Scientist: The target is restriction endonuclease subunit S from Alphaproteobacteria, possibly just one domain of it.

Target sequence: MRLLRGINVGVGEVRWEPENTVRWTRKADDKLDAWELQAGDLVLGMDRPWISSGVRVAVMQEDDVPSLLLQRVAALRTHQGLVPPFLYRQLQSEAFVHHFLPETTGVSVPHISPSQIGSFVITVPPEEEQQEIVEHIDEQIRQFGELEAEAERAITLLQERRSALISAAVTGKIDLRDTTSNSTEAA

Starting nanobody, numbered sequentially: EVQLVESGGGLVRAGGSLRLSCAASLRTFSFLFYAFGWFRQDPGKEREFVAAISGYSGRTSYPDSVKGRFTISKDNARNAVYLQMNNLKPEDTAVYYCAVSRNYYRYSESPDYWGQGTQVTVSS

A model of the two together, with the target as the first chain:
């Protein structure tokens, strides 16, 4: 049975890279049932809980179970009236990060506790409204993703253009003698 | 403005296999909030649940009539859902519908959106 450690919790995904996957052999009387994870559980790394790309929170998928929860990962489950996708999006918000800022220790590697997580206050509207809010958020996430992809393509094209110009200069496709003469006059 | 486009239906002999595909073209959908499913219908009968998968957790559900023979899967990158049907029987002959439910908790309950359907025919 795989052990879910903080290193396995990424931004929006659980990762089981071979070098980072640790296993535990269950025994009949080991009393670990309460720490078994289920598909649909929200898991949050409590050490370095956010990075530049976002909060290290993910939804456990069917392929991520069976697995056991370890001490530096929090698992969250919802009750009636709170839709798990809605909670998931709340945990990804800047409001969630800002909840911890006065209590974070150190500048570059914050850590948080279960009690601090539990004190995060959210407004829970009726379930239909929760769905509308999630749909709105996900449309915005999609639009940002498209903008990021366009920016990456533009950077790649600029890098390719720079390389082509250097290559043209090196292979003599541009007459450097004329360019050198003109540059002495531009001052 | 949900569009569900099924493909992969056709004629196959008993014992054979088919793979159905359903592509979702959705601006306003979150895969996290929806369950995806397949239903089938014989003429003159009600639609019968065949398979479901949660967009949120990836959990699957099947009735006993197809369990072990059919496998539902999803591809989030392609916004697609698949039904792998193995060891097909003449009883599996039906129109197969892709469906989407807004209630991600319910794998087999009332869908909100339906595709056009694709015919699967299993000859003896």
């Amino acid at each position: 049975m795989r052990l879910l450690r903080g290193i396995n919790v990424g931004v929006g995904e659980v990762r089981w890279e071979p070098e980072n996957t640790v296993r535990w052999t269950r025994k009949a009387d080991d009393k670990l049932d309460a720490w078994e994870l289920q598909a649909g559980d929200l898991v949050l790394g409590m050490d370095r809980p956010w990075i530049s790309s976002g909060v290290r929170v993910a939804v456990m998928q069917e392929d991520d179970v069976p697995s056991l929860l370890l001490q530096r990962v929090a698992a969250l489950r919802t009750h009636q009236g709170l839709v798990p996708p809605f909670l998931y999006r709340q945990l990804q918000s800047e409001a969630f990060v800002h909840h911890f800022l006065p209590e974070t220790t150190g500048v570059s590697v914050p850590h948080i506790s279960p009690s601090q997580i539990g004190s995060f206050v959210i407004t829970v509207p009726p379930e239909e409204e929760q769905q509308e809010i999630v749909e709105h958020i996900d449309e915005q996430i999609r639009q940002f993703g498209e903008l990021e992809a366009e920016a990456e393509r533009a950077i790649t094209l600029l890098q390719e253009r720079r390389s082509a110009l250097i290559s043209a200069a090196v292979t003599g496709k541009i007459d450097l003698r004329d360019t050198t003469s003109n540059s002495t006059e531009a001052a | 403005e949900v569009q569900l486009v099924e493909s992969g239906g056709g004629l196959v002999r008993a014992g054979g296999s088919l793979r159905l595909s359903c592509a979702a073209s959705l601006r306003t959908f979150s895969f996290l909030f929806y369950a995806f499913g397949w239903f089938r219908q014989d003429p003159g009968k009600e639609r019968e649940f065949v398979a479901a998968i949660s967009g949120y957790s990836g959990r699957t559900s099947y009735p006993d009539s197809v369990k072990g023979r059919f496998t539902i899967s999803k591809d989030n990158a392609r916004n697609a859902v698949y039904l792998q049907m193995n060891n097909l029987k003449p009883e599996d002959t039906a129109v197969y519908y892709c469906a989407v439910s807004r209630n991600y908790y319910r794998y087999s309950e009332s869908p909100d959106y339906w595709g056009q359907g694709t015919q699967v025919t299993v000859s003896s």

Colleague: All structures and binding changes here are predictions, not measurements.

Scientist: The first round mutates the nanobody's CDR1 with F33→Y. What happens?

Colleague: Computed binding goes down sharply. F33 rests against the target's V83, P85, Q131 and V134, and the variant has no reliable pose. This largely hydrophobic patch may lack room for an added hydroxyl.

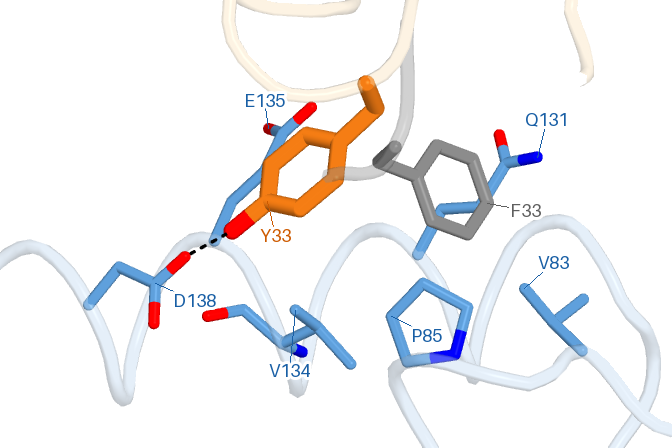
F33→Y near V83, P85, Q131 and V134, with the old side chain gray, the new one orange and target residues blue. Each close-up shows one of several predicted models, with close polar atoms joined by dashes; only those that persist from model to model count as bonds in the text.

Scientist: What about L32→P in CDR1 with Y104→F and Y105→P in CDR3?

Colleague: Computed binding drops steeply. In the parent, L32 touches the target's Y88, Y104 lies on its V83, P84 and P85, and Y105 has no stable contact. The variant cannot be placed confidently. Prolines could distort both loops, but no mutation is isolated.

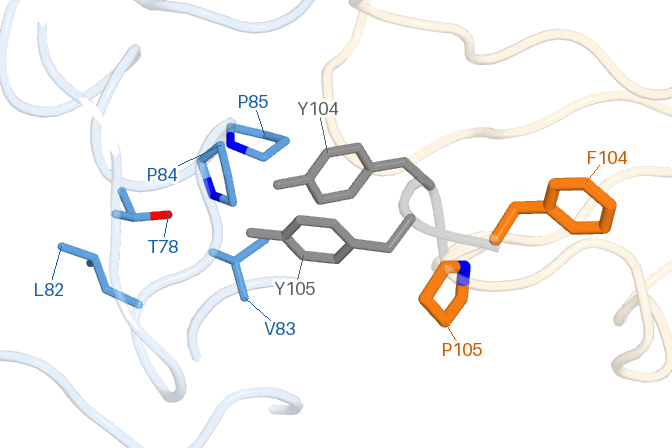
Y104→F and Y105→P overlaid on the parent's pose, near target residues V83, P84 and P85.

Scientist: And R102→N, in CDR3?

Colleague: There is a large fall in computed binding. R102 touches the target's Q131 and forms a salt bridge with its E135. Short, neutral asparagine cannot reproduce that pairing, which may explain why no convincing pose emerges.

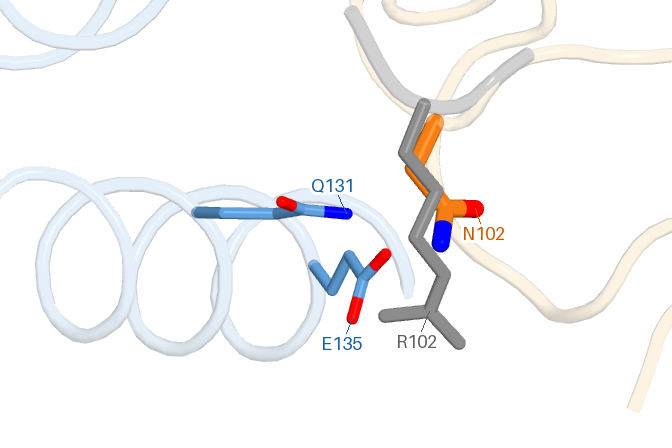
R102→N overlaid on the parent's pose, beside target residues Q131 and E135.

Scientist: How does R102→A compare with the parent?

Colleague: Computed binding again goes far down, with no dependable pose. Alanine also gives up arginine's charge and reach, suggesting that the parent relies on the bridge to the target's E135.

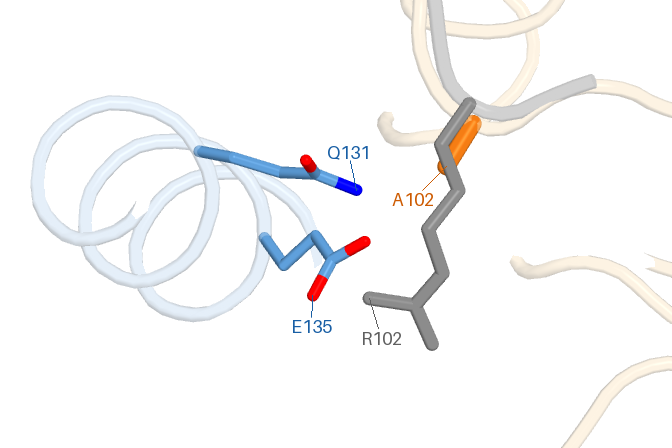
R102→A overlaid on the parent's pose, beside target residues Q131 and E135.

Scientist: What does Y56→L do in CDR2?

Colleague: It sends computed binding down. Y56 sits against the target's G40, V59, P84 and P85, hydrogen-bonds to the G40 backbone, and bonds to Q61 through its own backbone. Leucine's pose is uncertain, and it probably cannot cover that surface as a flat ring does.

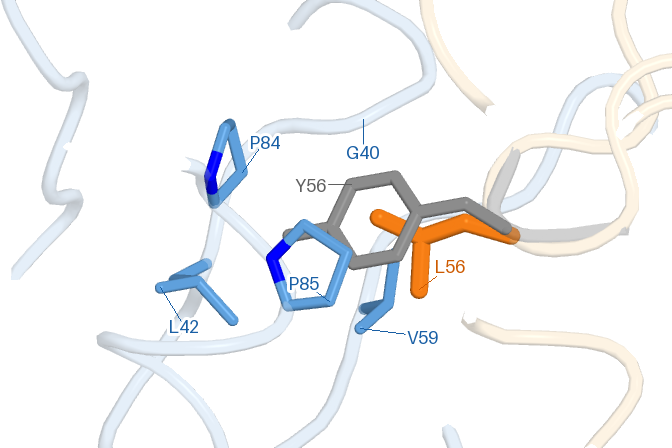
Y56→L overlaid on the parent's pose, among target residues G40, V59, P84 and P85.

Scientist: Next come F33→A, R102→K and, also in CDR3, Y107→R.

Colleague: Together they bring computed binding down a long way, leaving no trustworthy pose. The ring on the target's V83 and P85 is removed and the partner of its E135 is altered, while Y107 has no regular contact to lose. Their effects cannot be separated.

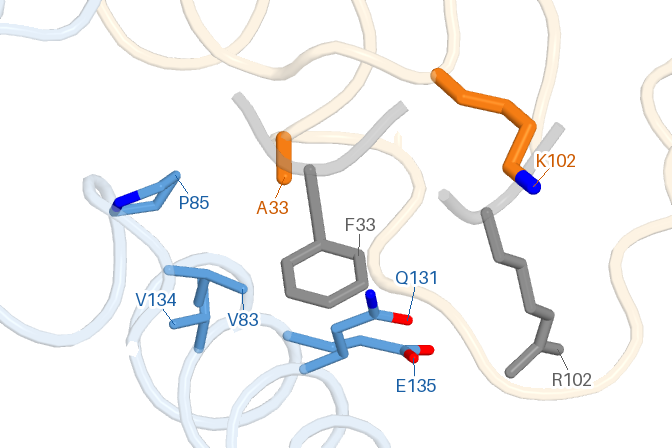
F33→A and R102→K near target residues V83, P85, Q131, V134 and E135.

Scientist: How about Y105→Q?

Colleague: Computed binding holds about level, so the parent stays. Neither side chain engages the target consistently, suggesting that this ring is dispensable. The nanobody's R27 picks up a contact with the target's R142, without evident benefit.

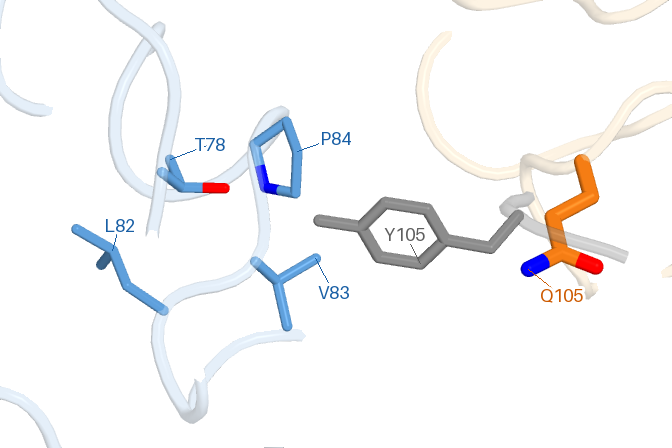
Y105→Q with target residues T78, L82, V83 and P84.

Scientist: Suppose T28→Y in CDR1 joins Y56→I and S57→I in CDR2?

Colleague: Computed binding goes down heavily, and the pose is unresolved. In the parent, T28 only grazes the target's E135, while S57 touches its A39 and shares a backbone hydrogen bond with its E62. Losing the Y56 ring or crowding that backbone pairing could each contribute.

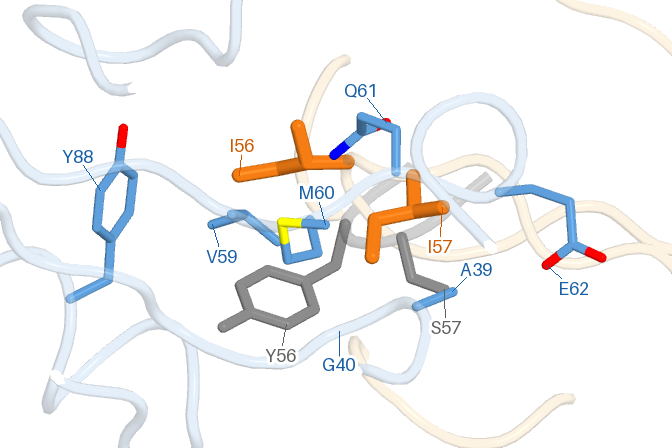
Y56→I and S57→I overlaid on the parent's pose, near target residues A39, G40, V59 and E62.

Scientist: What comes of S30→F, in CDR1?

Colleague: A steep decline in computed binding, with no clear pose. S30 nestles against the target's D138 and hydrogen-bonds to it. Phenylalanine has no hydroxyl to offer, and its bulky ring probably suits that acidic spot poorly.

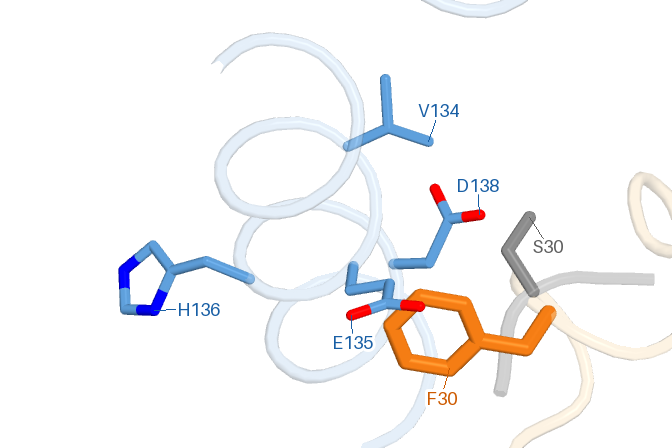
S30→F overlaid on the parent's pose, near target residues E135 and D138.

Scientist: And R106→S, in CDR3?

Colleague: Computed binding goes up, and this becomes the parent. Neither arginine nor serine holds a lasting contact with the target, so the contacts don't explain the gain.

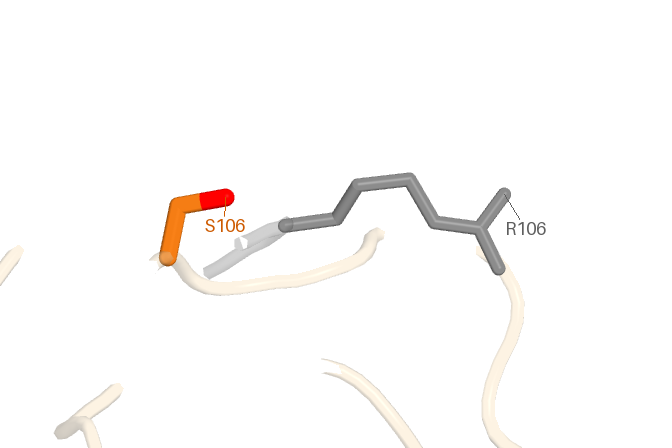
R106→S with the old nanobody overlaid on the new pose, and no target residue close enough to draw.

Scientist: Now R27→Q in CDR1, with F33→A and Y56→F?

Colleague: Computed binding rises, and all three carry forward. F56 loses the hydroxyl's bond to the target's G40 but keeps the other contacts and adds L42 and Y88. A33 trades the ring's packing for backbone hydrogen bonds to the target's Q131 and D138, and touches V134 and E135. Q27, replacing an arginine without steady contacts, brushes the target's R142.

CDR1 seems to resettle: S30 lets go of the target's E135 and D138, while F31 meets its D138 and E139, and L26 its R142. No single mutation can take the credit, but F33→A is evidently tolerated in this company.

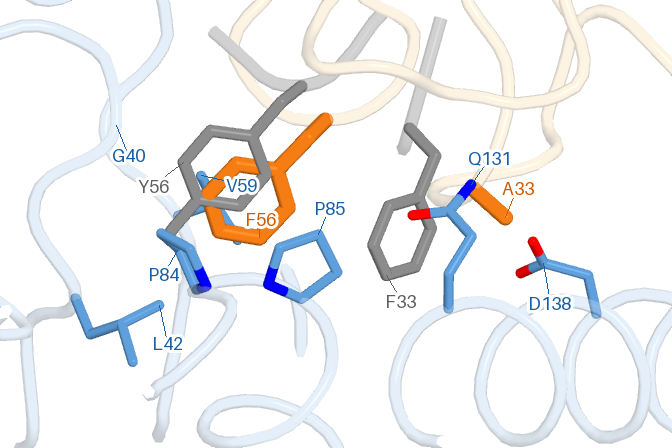
Y56→F and F33→A with target residues G40, L42, V59, P84, P85, Q131 and D138.

Scientist: From that parent, what does F56→L give?

Colleague: Much lower computed binding, and no credible pose. F56 fits among the target's G40, L42, V59, P84, P85 and Y88. Leucine is hydrophobic too, so the ring's size and shape probably matter.

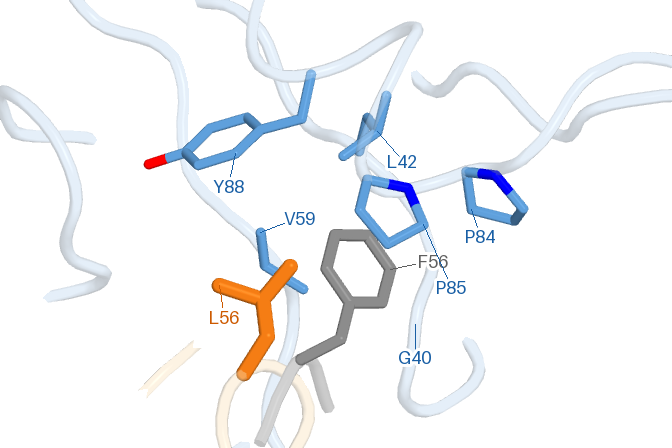
F56→L overlaid on the parent's pose, among target residues L42, V59, P84, P85 and Y88.

Scientist: What about S57→E?

Colleague: Computed binding goes down. Glutamate keeps serine's contact with the target's A39 and backbone bond to E62, and even adds G40, but the nanobody's Y104 loses the target's V83. A longer side chain may nudge the nanobody out of position.

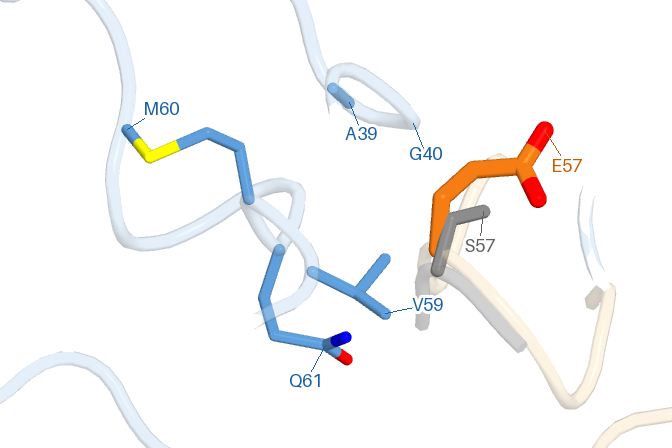
S57→E near target residues A39, G40, V59 and Q61.

Scientist: And R102→K by itself?

Colleague: That lowers computed binding. The backbone hydrogen bond to the target's Q131 survives, but the salt bridge to its E135 disappears. Positive charge alone seems insufficient without arginine's reach and broad guanidinium group.

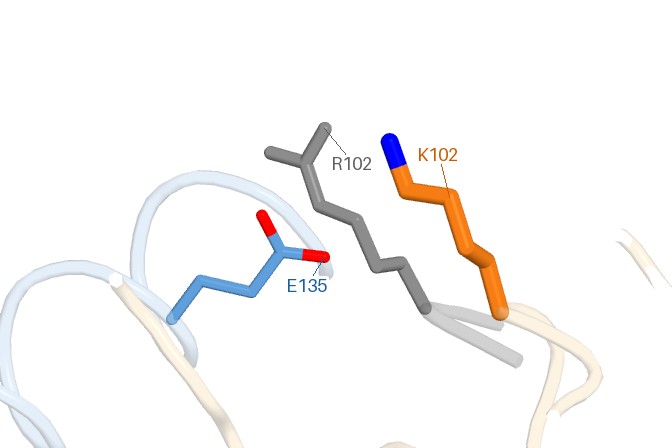
R102→K beside the target's E135.

Scientist: How does S57→M fare?

Colleague: Computed binding plunges, and the model finds no firm pose. As with glutamate, a longer side chain replaces serine, suggesting that the site by the target's A39 and E62 prefers something small, whatever the charge.

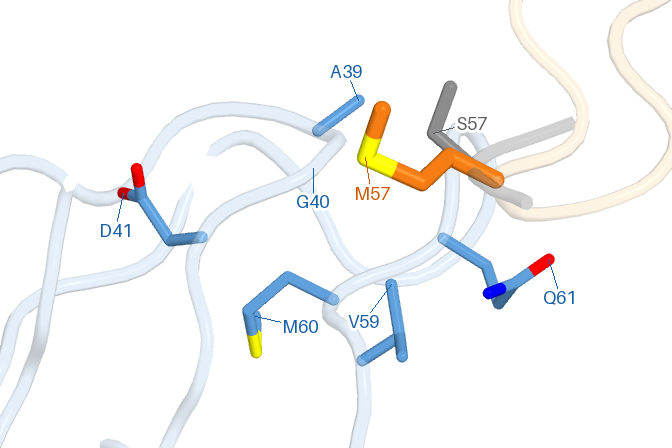
S57→M overlaid on the parent's pose, near target residues A39, G40 and Q61.

Scientist: What if F56→Y restores the starting residue?

Colleague: Computed binding goes down sharply, with no secure pose. Tyrosine bonds to the target's G40 in the starting design, so context seems to matter. With the ring now against the target's L42 and Y88, a hydroxyl may no longer fit.

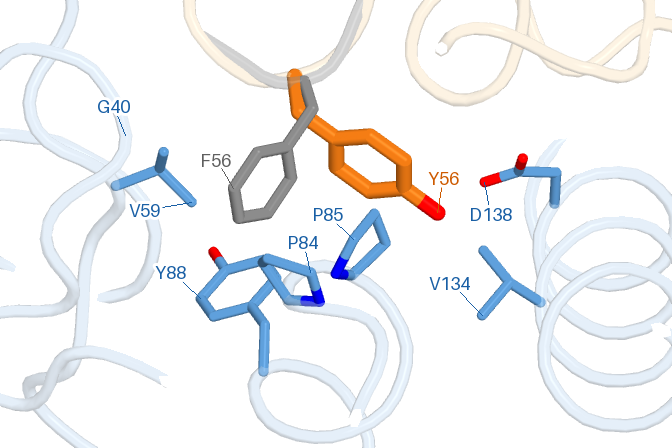
F56→Y overlaid on the parent's pose, near target residues G40, V59, P85 and Y88.

Scientist: And Y34→R, in CDR1?

Colleague: Up goes computed binding, giving a new parent. Tyrosine's hydrogen bond and packing with the target's E135 give way to a salt bridge, plausibly a better match for that acid. S30 regains the target's E135 and D138, while L26 and F31 lose their recent contacts.

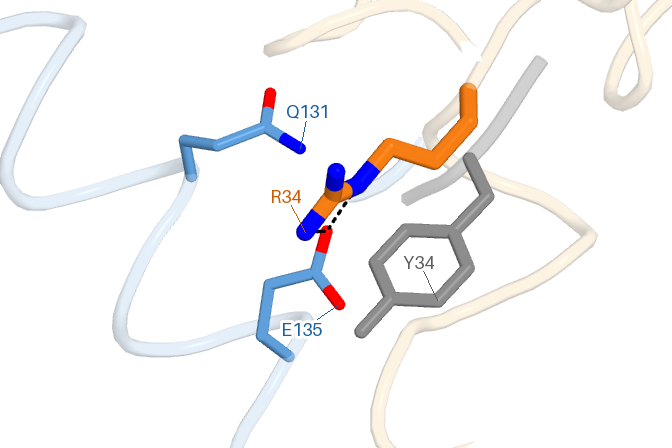
Y34→R beside target residues Q131 and E135.

Scientist: What about A33→I, S57→E and Y104→T together?

Colleague: Computed binding falls a long way, and no pose is reliable. Isoleucine adds bulk where A33 meets the target's P85 and V134, and threonine removes the ring covering its V83, P84 and P85. S57→E is unfavorable alone in an earlier parent, but the blame here cannot be divided.

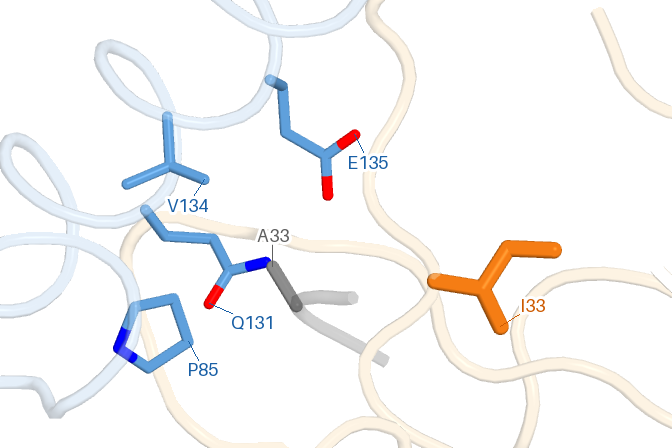
A33→I overlaid on the parent's pose, near target residues P85, Q131, V134 and E135.

Scientist: Which design comes out best overall?

Colleague: The one carrying R27→Q, F33→A, Y34→R, Y56→F and R106→S. Its computed binding is far above the start's, and its interface is confidently modelled.

Final sequence: EVQLVESGGGLVRAGGSLRLSCAASLQTFSFLARAFGWFRQDPGKEREFVAAISGFSGRTSYPDSVKGRFTISKDNARNAVYLQMNNLKPEDTAVYYCAVSRNYYSYSESPDYWGQGTQVTVSS

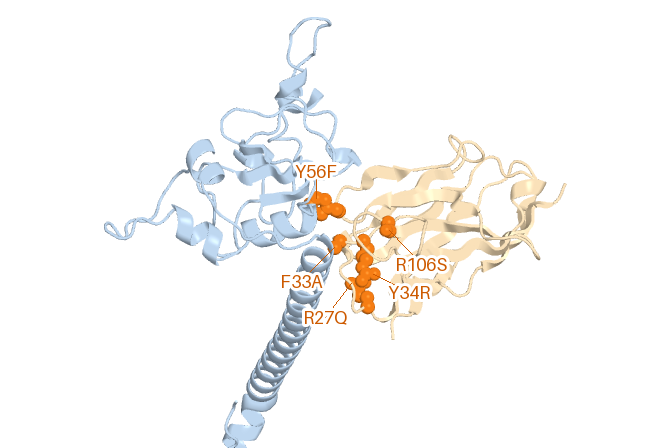
The final complex, with the target pale blue, the nanobody pale orange and side chains that differ from the start as orange spheres.

Scientist: So what does this target want from a binder?

Colleague: The predictions favor covering the hydrophobic surface around the target's P84 and P85 with the nanobody's F56 and Y104, with L32 against the target's Y88 and a small A33 by its V134. On the target's acidic helix, they favor arginine at nanobody position 34 for E135 and serine at 30 for D138. A small S57 suits the backbone pairing with the target's E62, and nearby the nanobody's R59 and framework K74 hydrogen-bond to the target's A39 and Q61.

They also favor keeping R102, although it is not among the final model's steady contacts, and serine at 106, for reasons the contacts leave open. They argue against tyrosine at 33, a bulky ring at 30, long side chains at 57, leucine at 56 and, once the other mutations are in place, tyrosine there too.